# Swapping residues in a minibinder against an IclR family regulator

The target is an IclR family transcriptional regulator from Actinacidiphila glaucinigra.

Target sequence: MHLAVVDGADTVFLEKLTGRCSTRITSRAGGRLPAHCTATGKALLAHRTPPGLAAVLGLGLRRRTPRTIVVPRLLLQDLVRTRARGYAVNWEEAEVGVSAVAAPSTGRGSARAAPVAAVSVTGATRGLRPDHVAPVVCAAARALSHELARP

Starting binder sequence: MSIRESIDFALKIASSGGGVSEEDRRRYAEHQRQLKRFAVRLFRKFGIRPSKKYSIDLALEKPQ

Here is the predicted structure of the unmutated complex.
């Protein structure tokens, strides 16, 4: 189980703060993937404002595998599909043989507001059926949204 | 301690430029553990368990 932050154009995996010299979250240097190739990153990017998404495109879409989406128009098309179906799929786009499904969660005051989180399942591509896993991932994301909406 | 409070705290710490107090560091570790436990419970409720074959991720959107 991993906790991450999507910060600008990156999915940054967090380590716990140490009691030594860490006065902030410092995992950016060691546990970072481009947001456009992670399922949680794409689930959140699909709901970014146009300026926010343009900023990601302006930094360039780094290739991680032969399946990474590195053409801006193709990424935008993938994000449109992600928004329409309610979940993102990373199909070996960050690591060969590894795929993931993610869905976004809204926070309190959920009027079409951008999501504040995303949850995902990641595993070996051979053992991951997105059409079977997506309903479960979406249900988990909705349950998180309901939890976040509680007073 | 609610999940929303834990998310807000984690994002506050992630946005900090430095100067995190020792108390805030301890609180962050607790919030982080709470978020991880909650995510595991969510997926188990819907039939997916963390294992060596599956990883569960929770990602937070950092405000601009």
């Amino acid at each position: 189980m991993h906790l991450a932050v999507v910060d600008g154009a990156d999915t940054v995996f967090l380590e716990k703060l140490t009691g030594r010299c860490s006065t902030r979250i410092t995992s950016r240097a060691g546990g970072r993937l481009p947001a456009h190739c992670t399922a949680t990153g794409k689930a959140l990017l699909a709901h970014r404002t146009p300026p926010g998404l343009a900023a990601v495109l302006g930094l360039g879409l780094r290739r991680r595998t032969p399946r990474t989406i590195v053409v801006p128009r193709l990424l935008l098309q993938d994000l449109v599909r992600t928004r329409a179906r309610g979940y993102a799929v990373n199909w070996e786009e960050a690591e060969v043989g590894v795929s993931a499904v993610a869905a976004p969660s809204t926070g309190r005051g959920s009027a079409r507001a951008a999501p504040v989180a995303a949850v995902s399942v990641t595993g070996a591509t051979r053992g991951l059926r997105p059409d079977h896993v997506a309903p479960v991932v979406c249900a988990a994301a909705r349950a998180l949204s309901h939890e976040l909406a509680r007073p | 301690m609610s999940i929303r409070e834990s998310i807000d705290f984690a994002l506050k710490i992630a946005s900090s430029g430095g100067g995190v107090s020792e108390e805030d560091r301890r609180r962050y570790a607790e919030h982080q553990r709470q978020l991880k436990r909650f995510a595991v419970r969510l997926f188990r409720k819907f039939g997916i368990r963390p294992s060596k074959k599956y990883s569960i991720d929770l990602a937070l959107e950092k405000p601009q």

Every structure and every effect on binding described here is computed, and none has been measured.

Trial 1. The starting binder, our first working design, receives R4Y, Y28E and I48G. R4 hydrogen-bonds to the backbone of target L148 and R150, Y28 rests on target L17, and loop residue I48 covers target V121 and V136. The variant ranks far worse and cannot be placed reliably on the target. Removing three sets of contacts together may be too costly, but no single swap can be blamed.

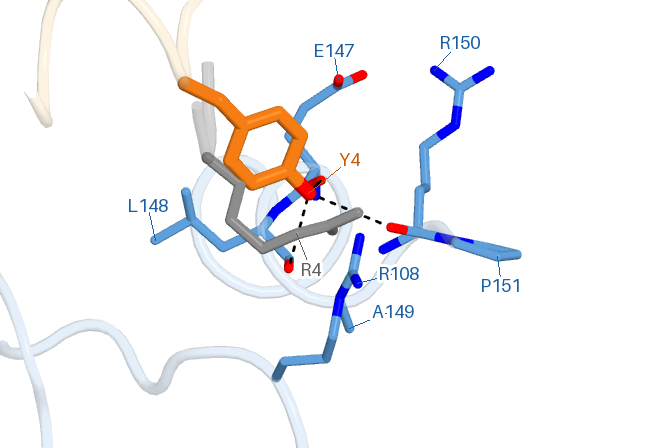
R4Y near target R108, L148 and R150, with the old side chain gray, the new one orange and target residues blue. Each close-up shows one of several predicted models, with close polar atoms joined by dashes; the discussion ignores those that don't recur across predictions.

Trial 2. Next come K36R, I48S and E61Y. K36 touches target M1, I48 meets target V121 and V136, and E61, on the binder's strand, contacts target L44 and V116 and forms a salt bridge with target R48. The combination is predicted to destabilize the complex. R36 keeps its contact, S48 only grazes V136, and Y61 lies against R48. Losing a polar partner for that arginine may contribute.

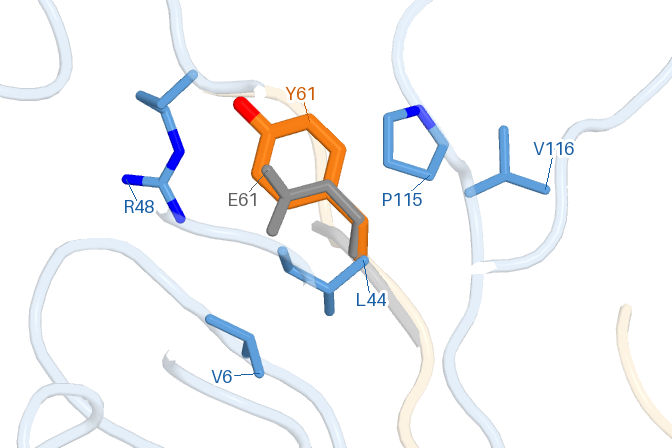
E61Y beside target L44, R48 and V116.

Trial 3. R25V and L42F alter the second helix. R25 touches target L17 and hydrogen-bonds to the backbone of target T18, while L42 sits against target A143 and L144. This variant scores below the working design. V25 lacks the hydrogen bond, and F42 shifts toward target A139 and A140, leaving L144. Binder F46 also loses A143, suggesting that the new ring crowds its neighbor.

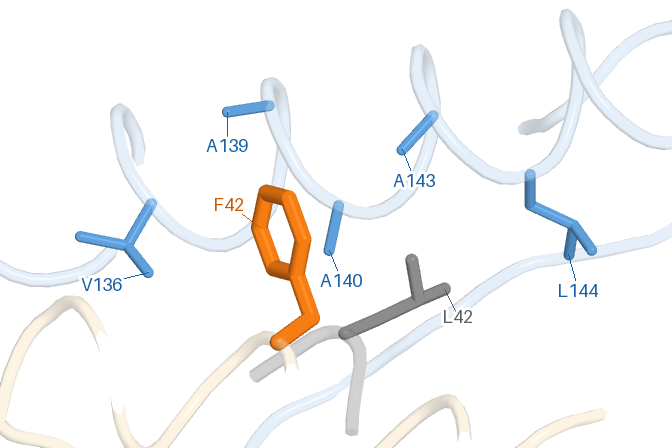
L42F among target A139, A140, A143 and L144.

Trial 4. L58R and E61D both fall on the strand. L58 contacts target L3 and pairs its backbone with target H2 and A4, while E61 reaches target R48. The swaps are predicted to be strongly deleterious, and no dependable bound structure emerges. Arginine probably brings charge into a nonpolar site, and aspartate may be too short to reach R48.

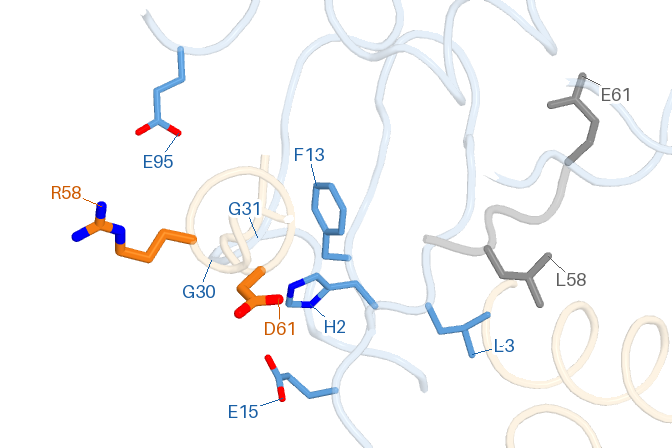
E61D and L58R, overlaid on the earlier design's pose, with target H2, L3, F13 and E95.

Trial 5. L35I and L58P replace two leucines that touch target L3, one from the second helix and one from the strand. The result scores far below the working design, with its placement uncertain. Proline lacks a backbone NH and restricts the chain, so at position 58 it plausibly disrupts pairing with target H2 and A4.

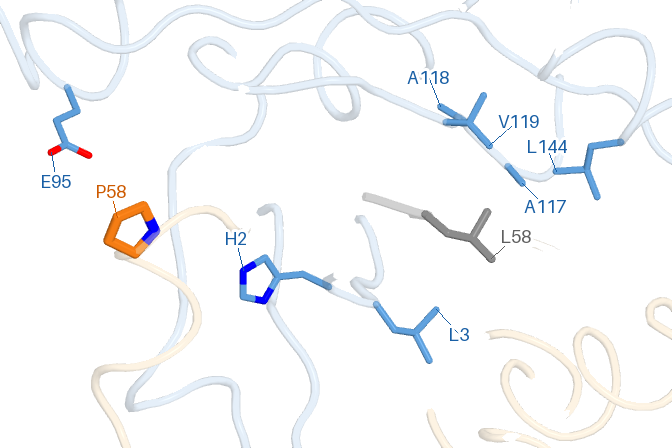
L58P, overlaid on the earlier design's pose, near target H2, L3 and V119.

Trial 6. F43W and F46M change two rings on the second helix. F43 spans target V119, V121, V137 and A140, and F46 covers target A139, A140 and A143. The pair ranks worse. W43 retains only V121, while M46 touches target V136 and A139. Phenylalanine seems to fit this nonpolar patch between the target's strand and helix more closely.

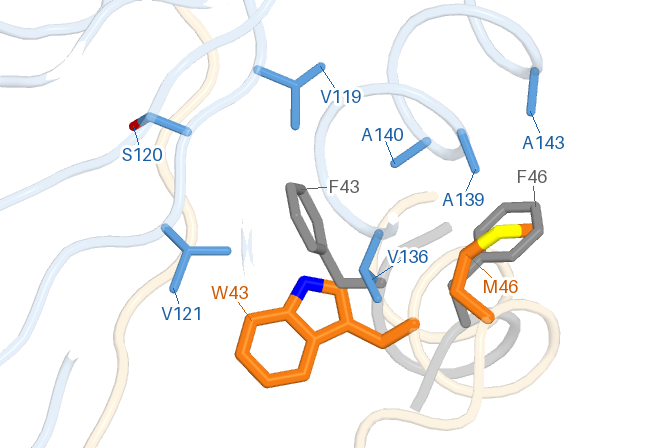
F43W and F46M against target V119, V121, V136, A139 and A140.

Trial 7. I48W and I56L replace isoleucines that contact target V121 and V136, and target M1, respectively. The change is predicted to be roughly neutral and is not kept. L56 preserves the M1 contact and a backbone bond to target H2, while W48 merely brushes the two valines. Close packing at position 48 may therefore be dispensable.

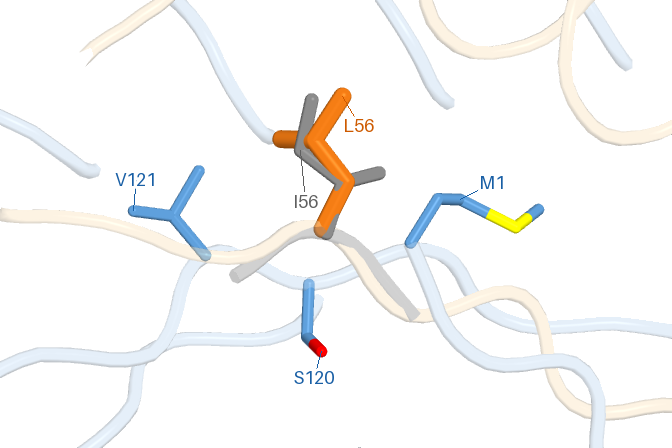
I56L near target M1, S120 and V121.

Trial 8. D57S and K62L remove two charges. D57 touches target H2, while K62 contacts target V5 and forms a salt bridge with target D7. The swaps are predicted to stabilize the complex, and both enter the working design. Their backbone bonds to target S120 and V6 persist, L62 rests on D7, and binder V20 gains target L17. With a salt bridge gone, these contacts do not readily explain the gain.

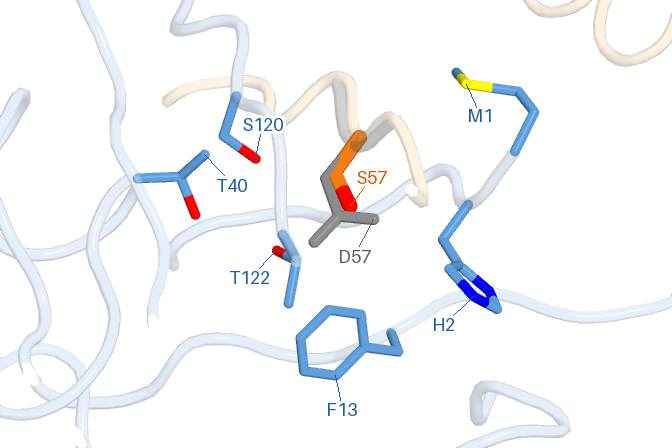
D57S beside target H2, S120 and T122.

Trial 9. L11F changes a first-helix residue with no lasting target contact, and G18L changes a loop glycine that skims target T23. The variant ranks far worse. F11 hardly reaches target V116, L18 finds no consistent partner, and binder V20 loses target L17. The cause is unclear, though the larger residues may disturb the binder's own fold.

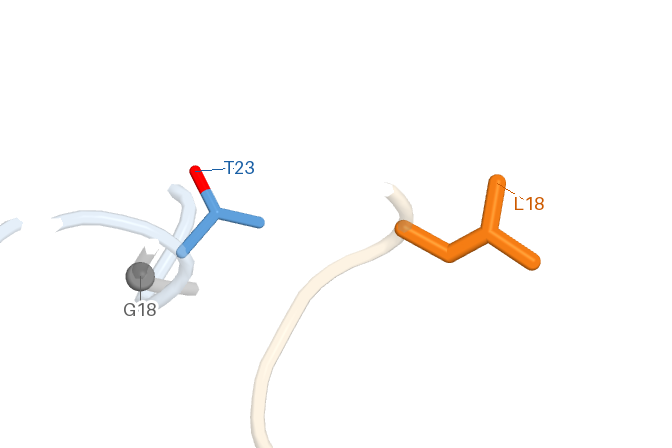
G18L near target T23, with the old binder overlaid on the new pose.

Trial 10. L35Y is paired with Y54L. L35 touches target L3, while loop residue Y54 lies against target V121 and L128 and hydrogen-bonds to the backbone of target G127. Together they are predicted to destabilize the complex greatly. Y35 adds contacts with target M1 and H2, but L54 loses the hydrogen bond and makes only glancing contacts. Position 54 may need tyrosine's reach, or position 35 may have too little room.

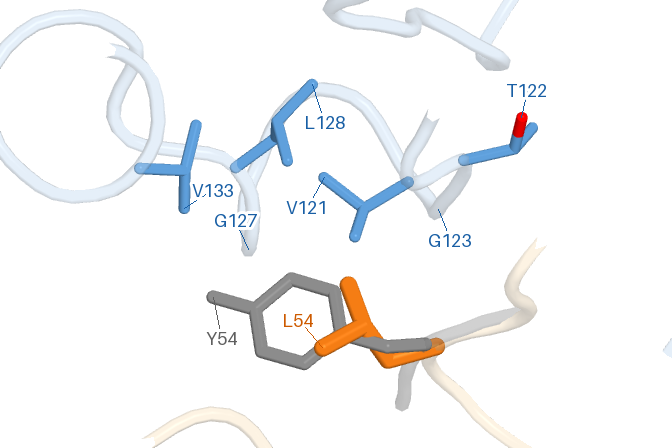
Y54L among target V121, G127 and L128.

Trial 11. The swaps are Q32K and A59F. Q32 contacts target L3, and strand residue A59 points toward target A4 and T40. The variant scores far below the working design. Yet K32 forms a salt bridge with target E15, and F59 adds target T11 and F13. The ring may be too bulky for its site, and binder V20 and R25 both lose target L17. New contacts need not mean a better fit.

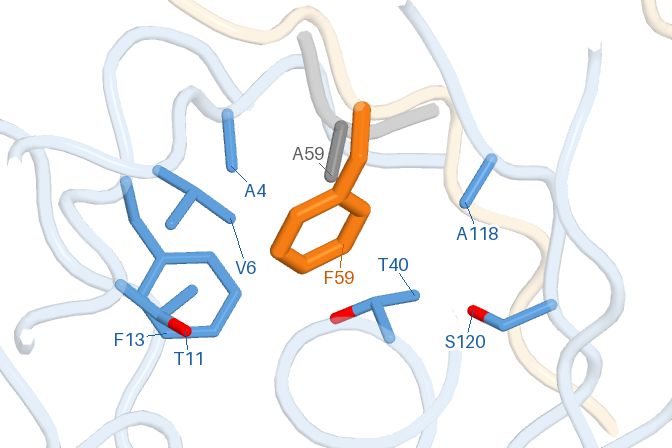
A59F among target A4, T11, F13 and T40.

Trial 12. S55N and A59I alter the strand. S55 hydrogen-bonds to target H2 and pairs its backbone with target T122, while A59 faces target A4 and T40. The prediction is strongly deleterious, and the model settles on no convincing complex. Isoleucine may overfill its site, or asparagine may spoil serine's short-range hydrogen bond.

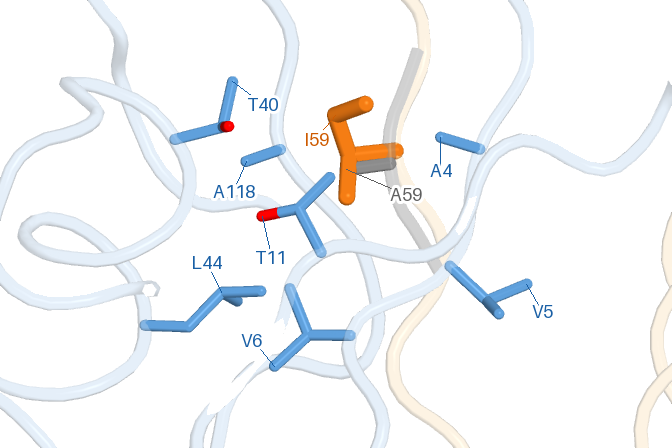
A59I, overlaid on the earlier design's pose, near target A4, V6, T11 and T40.

Trial 13. V20E and S57N replace a loop valine touching target L17 and a serine whose backbone pairs with target S120. This design ranks worse. N57 adds side-chain hydrogen bonds to target S120 and T122, but E20 has no regular partner, and binder R25 also leaves L17. Lost nonpolar contact may outweigh the new bonds, which must compete with water.

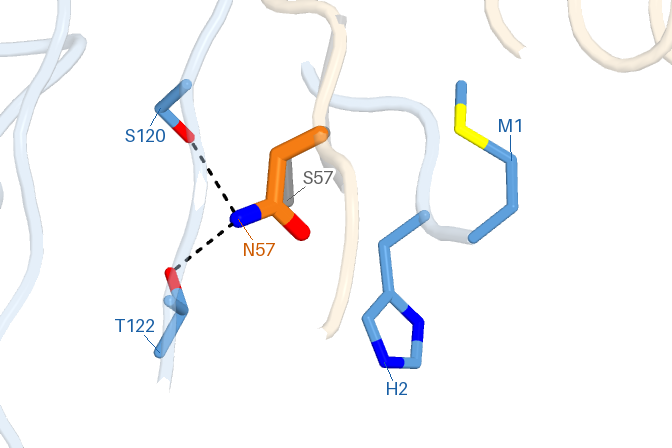
S57N beside target H2, S120 and T122.

Trial 14. F38Y adds a hydroxyl to a ring lying on target L144 and E147, and E61Q neutralizes the salt-bridge partner of target R48. The pair is predicted to be beneficial and joins the working design. Y38 keeps the same neighbors. Q61 hydrogen-bonds to R48 and the backbone of target V6, and touches target L44 and V116. An amide can both donate and accept hydrogen bonds, which may suit this site, although neither swap is tested alone.

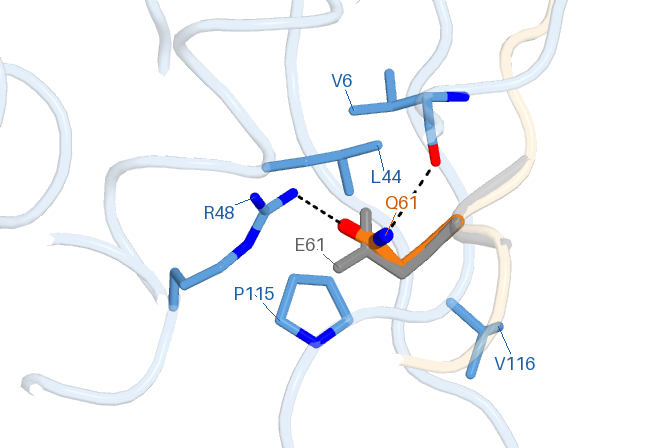
E61Q among target V6, L44, R48 and V116.

Trial 15. A10V, A39V and A59V enlarge three alanines. A10 has no persistent target contact, A39 touches target M1, and A59 meets target A4 and T40. The variant scores above the working design, so all three are carried forward. V10 grazes target L14, V39 stays on M1, and V59 adds target V5, V6 and T11. Valine may fill space at position 59 that isoleucine and phenylalanine overfill, but each came with other swaps.

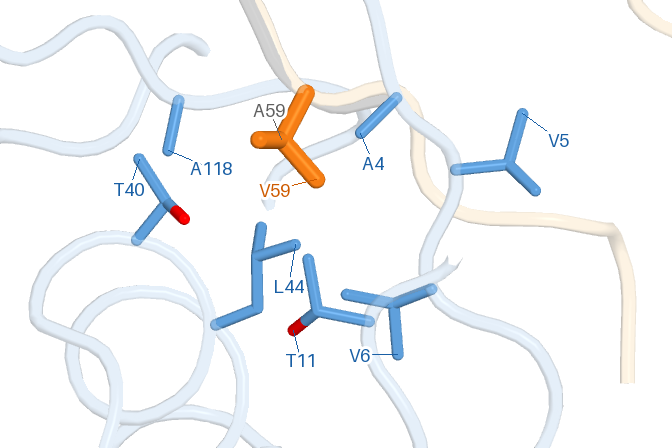
A59V among target A4, V5, V6, T11 and T40.

Trial 16. Q32M, Q34H and I56P are tried together. Q32 touches target L3, Q34 has no regular target partner, and I56 contacts target M1 and pairs its backbone with target H2. The variant ranks about level, leaving the working design unchanged. M32 adds target L14, H34 remains unengaged, and P56 keeps both interactions. Proline is probably tolerated because this backbone bond uses the binder's carbonyl rather than its NH.

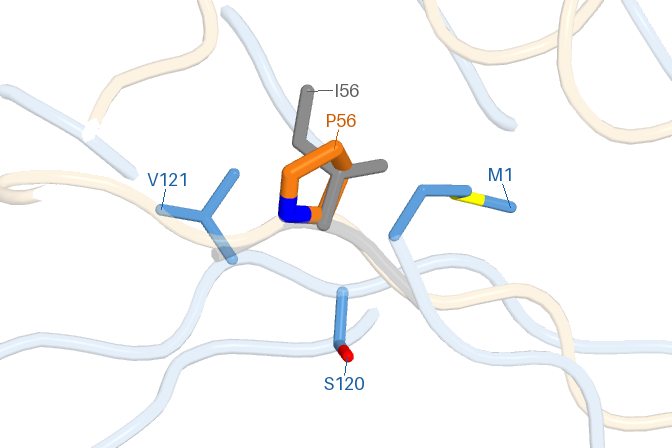
I56P near target M1, S120 and V121.

The best design overall comes from trial 15 and carries A10V, F38Y, A39V, D57S, A59V, E61Q and K62L. It ranks far better than the starting binder, and its interface is predicted with confidence.

Final binder sequence: MSIRESIDFVLKIASSGGGVSEEDRRRYAEHQRQLKRYVVRLFRKFGIRPSKKYSISLVLQLPQ

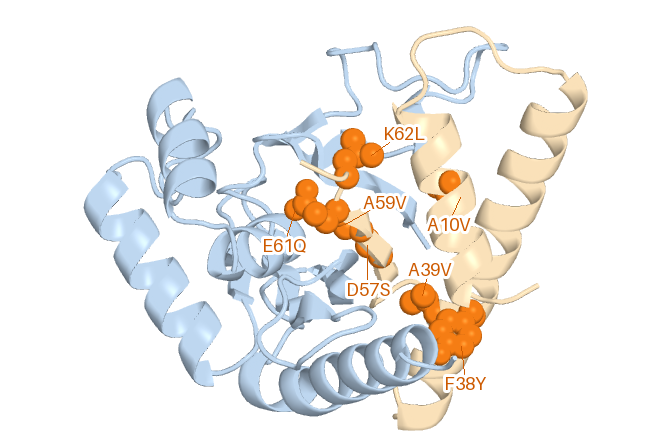
The final complex, with the target pale blue, the binder pale orange and side chains that differ from the start as orange spheres.

For this target, the predictions favor a binder strand, residues 55 to 61, that pairs with the target's N-terminal strand on one side and target V116 to T122 on the other. Its preferred side chains are small serines at 55 and 57, leucines at 58 and 60 against target L3, valine at 59, and glutamine at 61 to reach target R48 and V6, followed by leucine at 62.

They also favor a nonpolar helical face, with binder Y38, L42, F43 and F46 covering the target helix from V136 to E147, and binder Y54 reaching target V121, G127 and L128. Since the swaps came in groups, these individual preferences remain inferences. The predictions argue against charge or proline at binder position 58, anything larger than valine at 59, aspartate or tyrosine at 61, bulkier residues at 42 and 43, and giving up the glycine at 18 or the tyrosine at 54.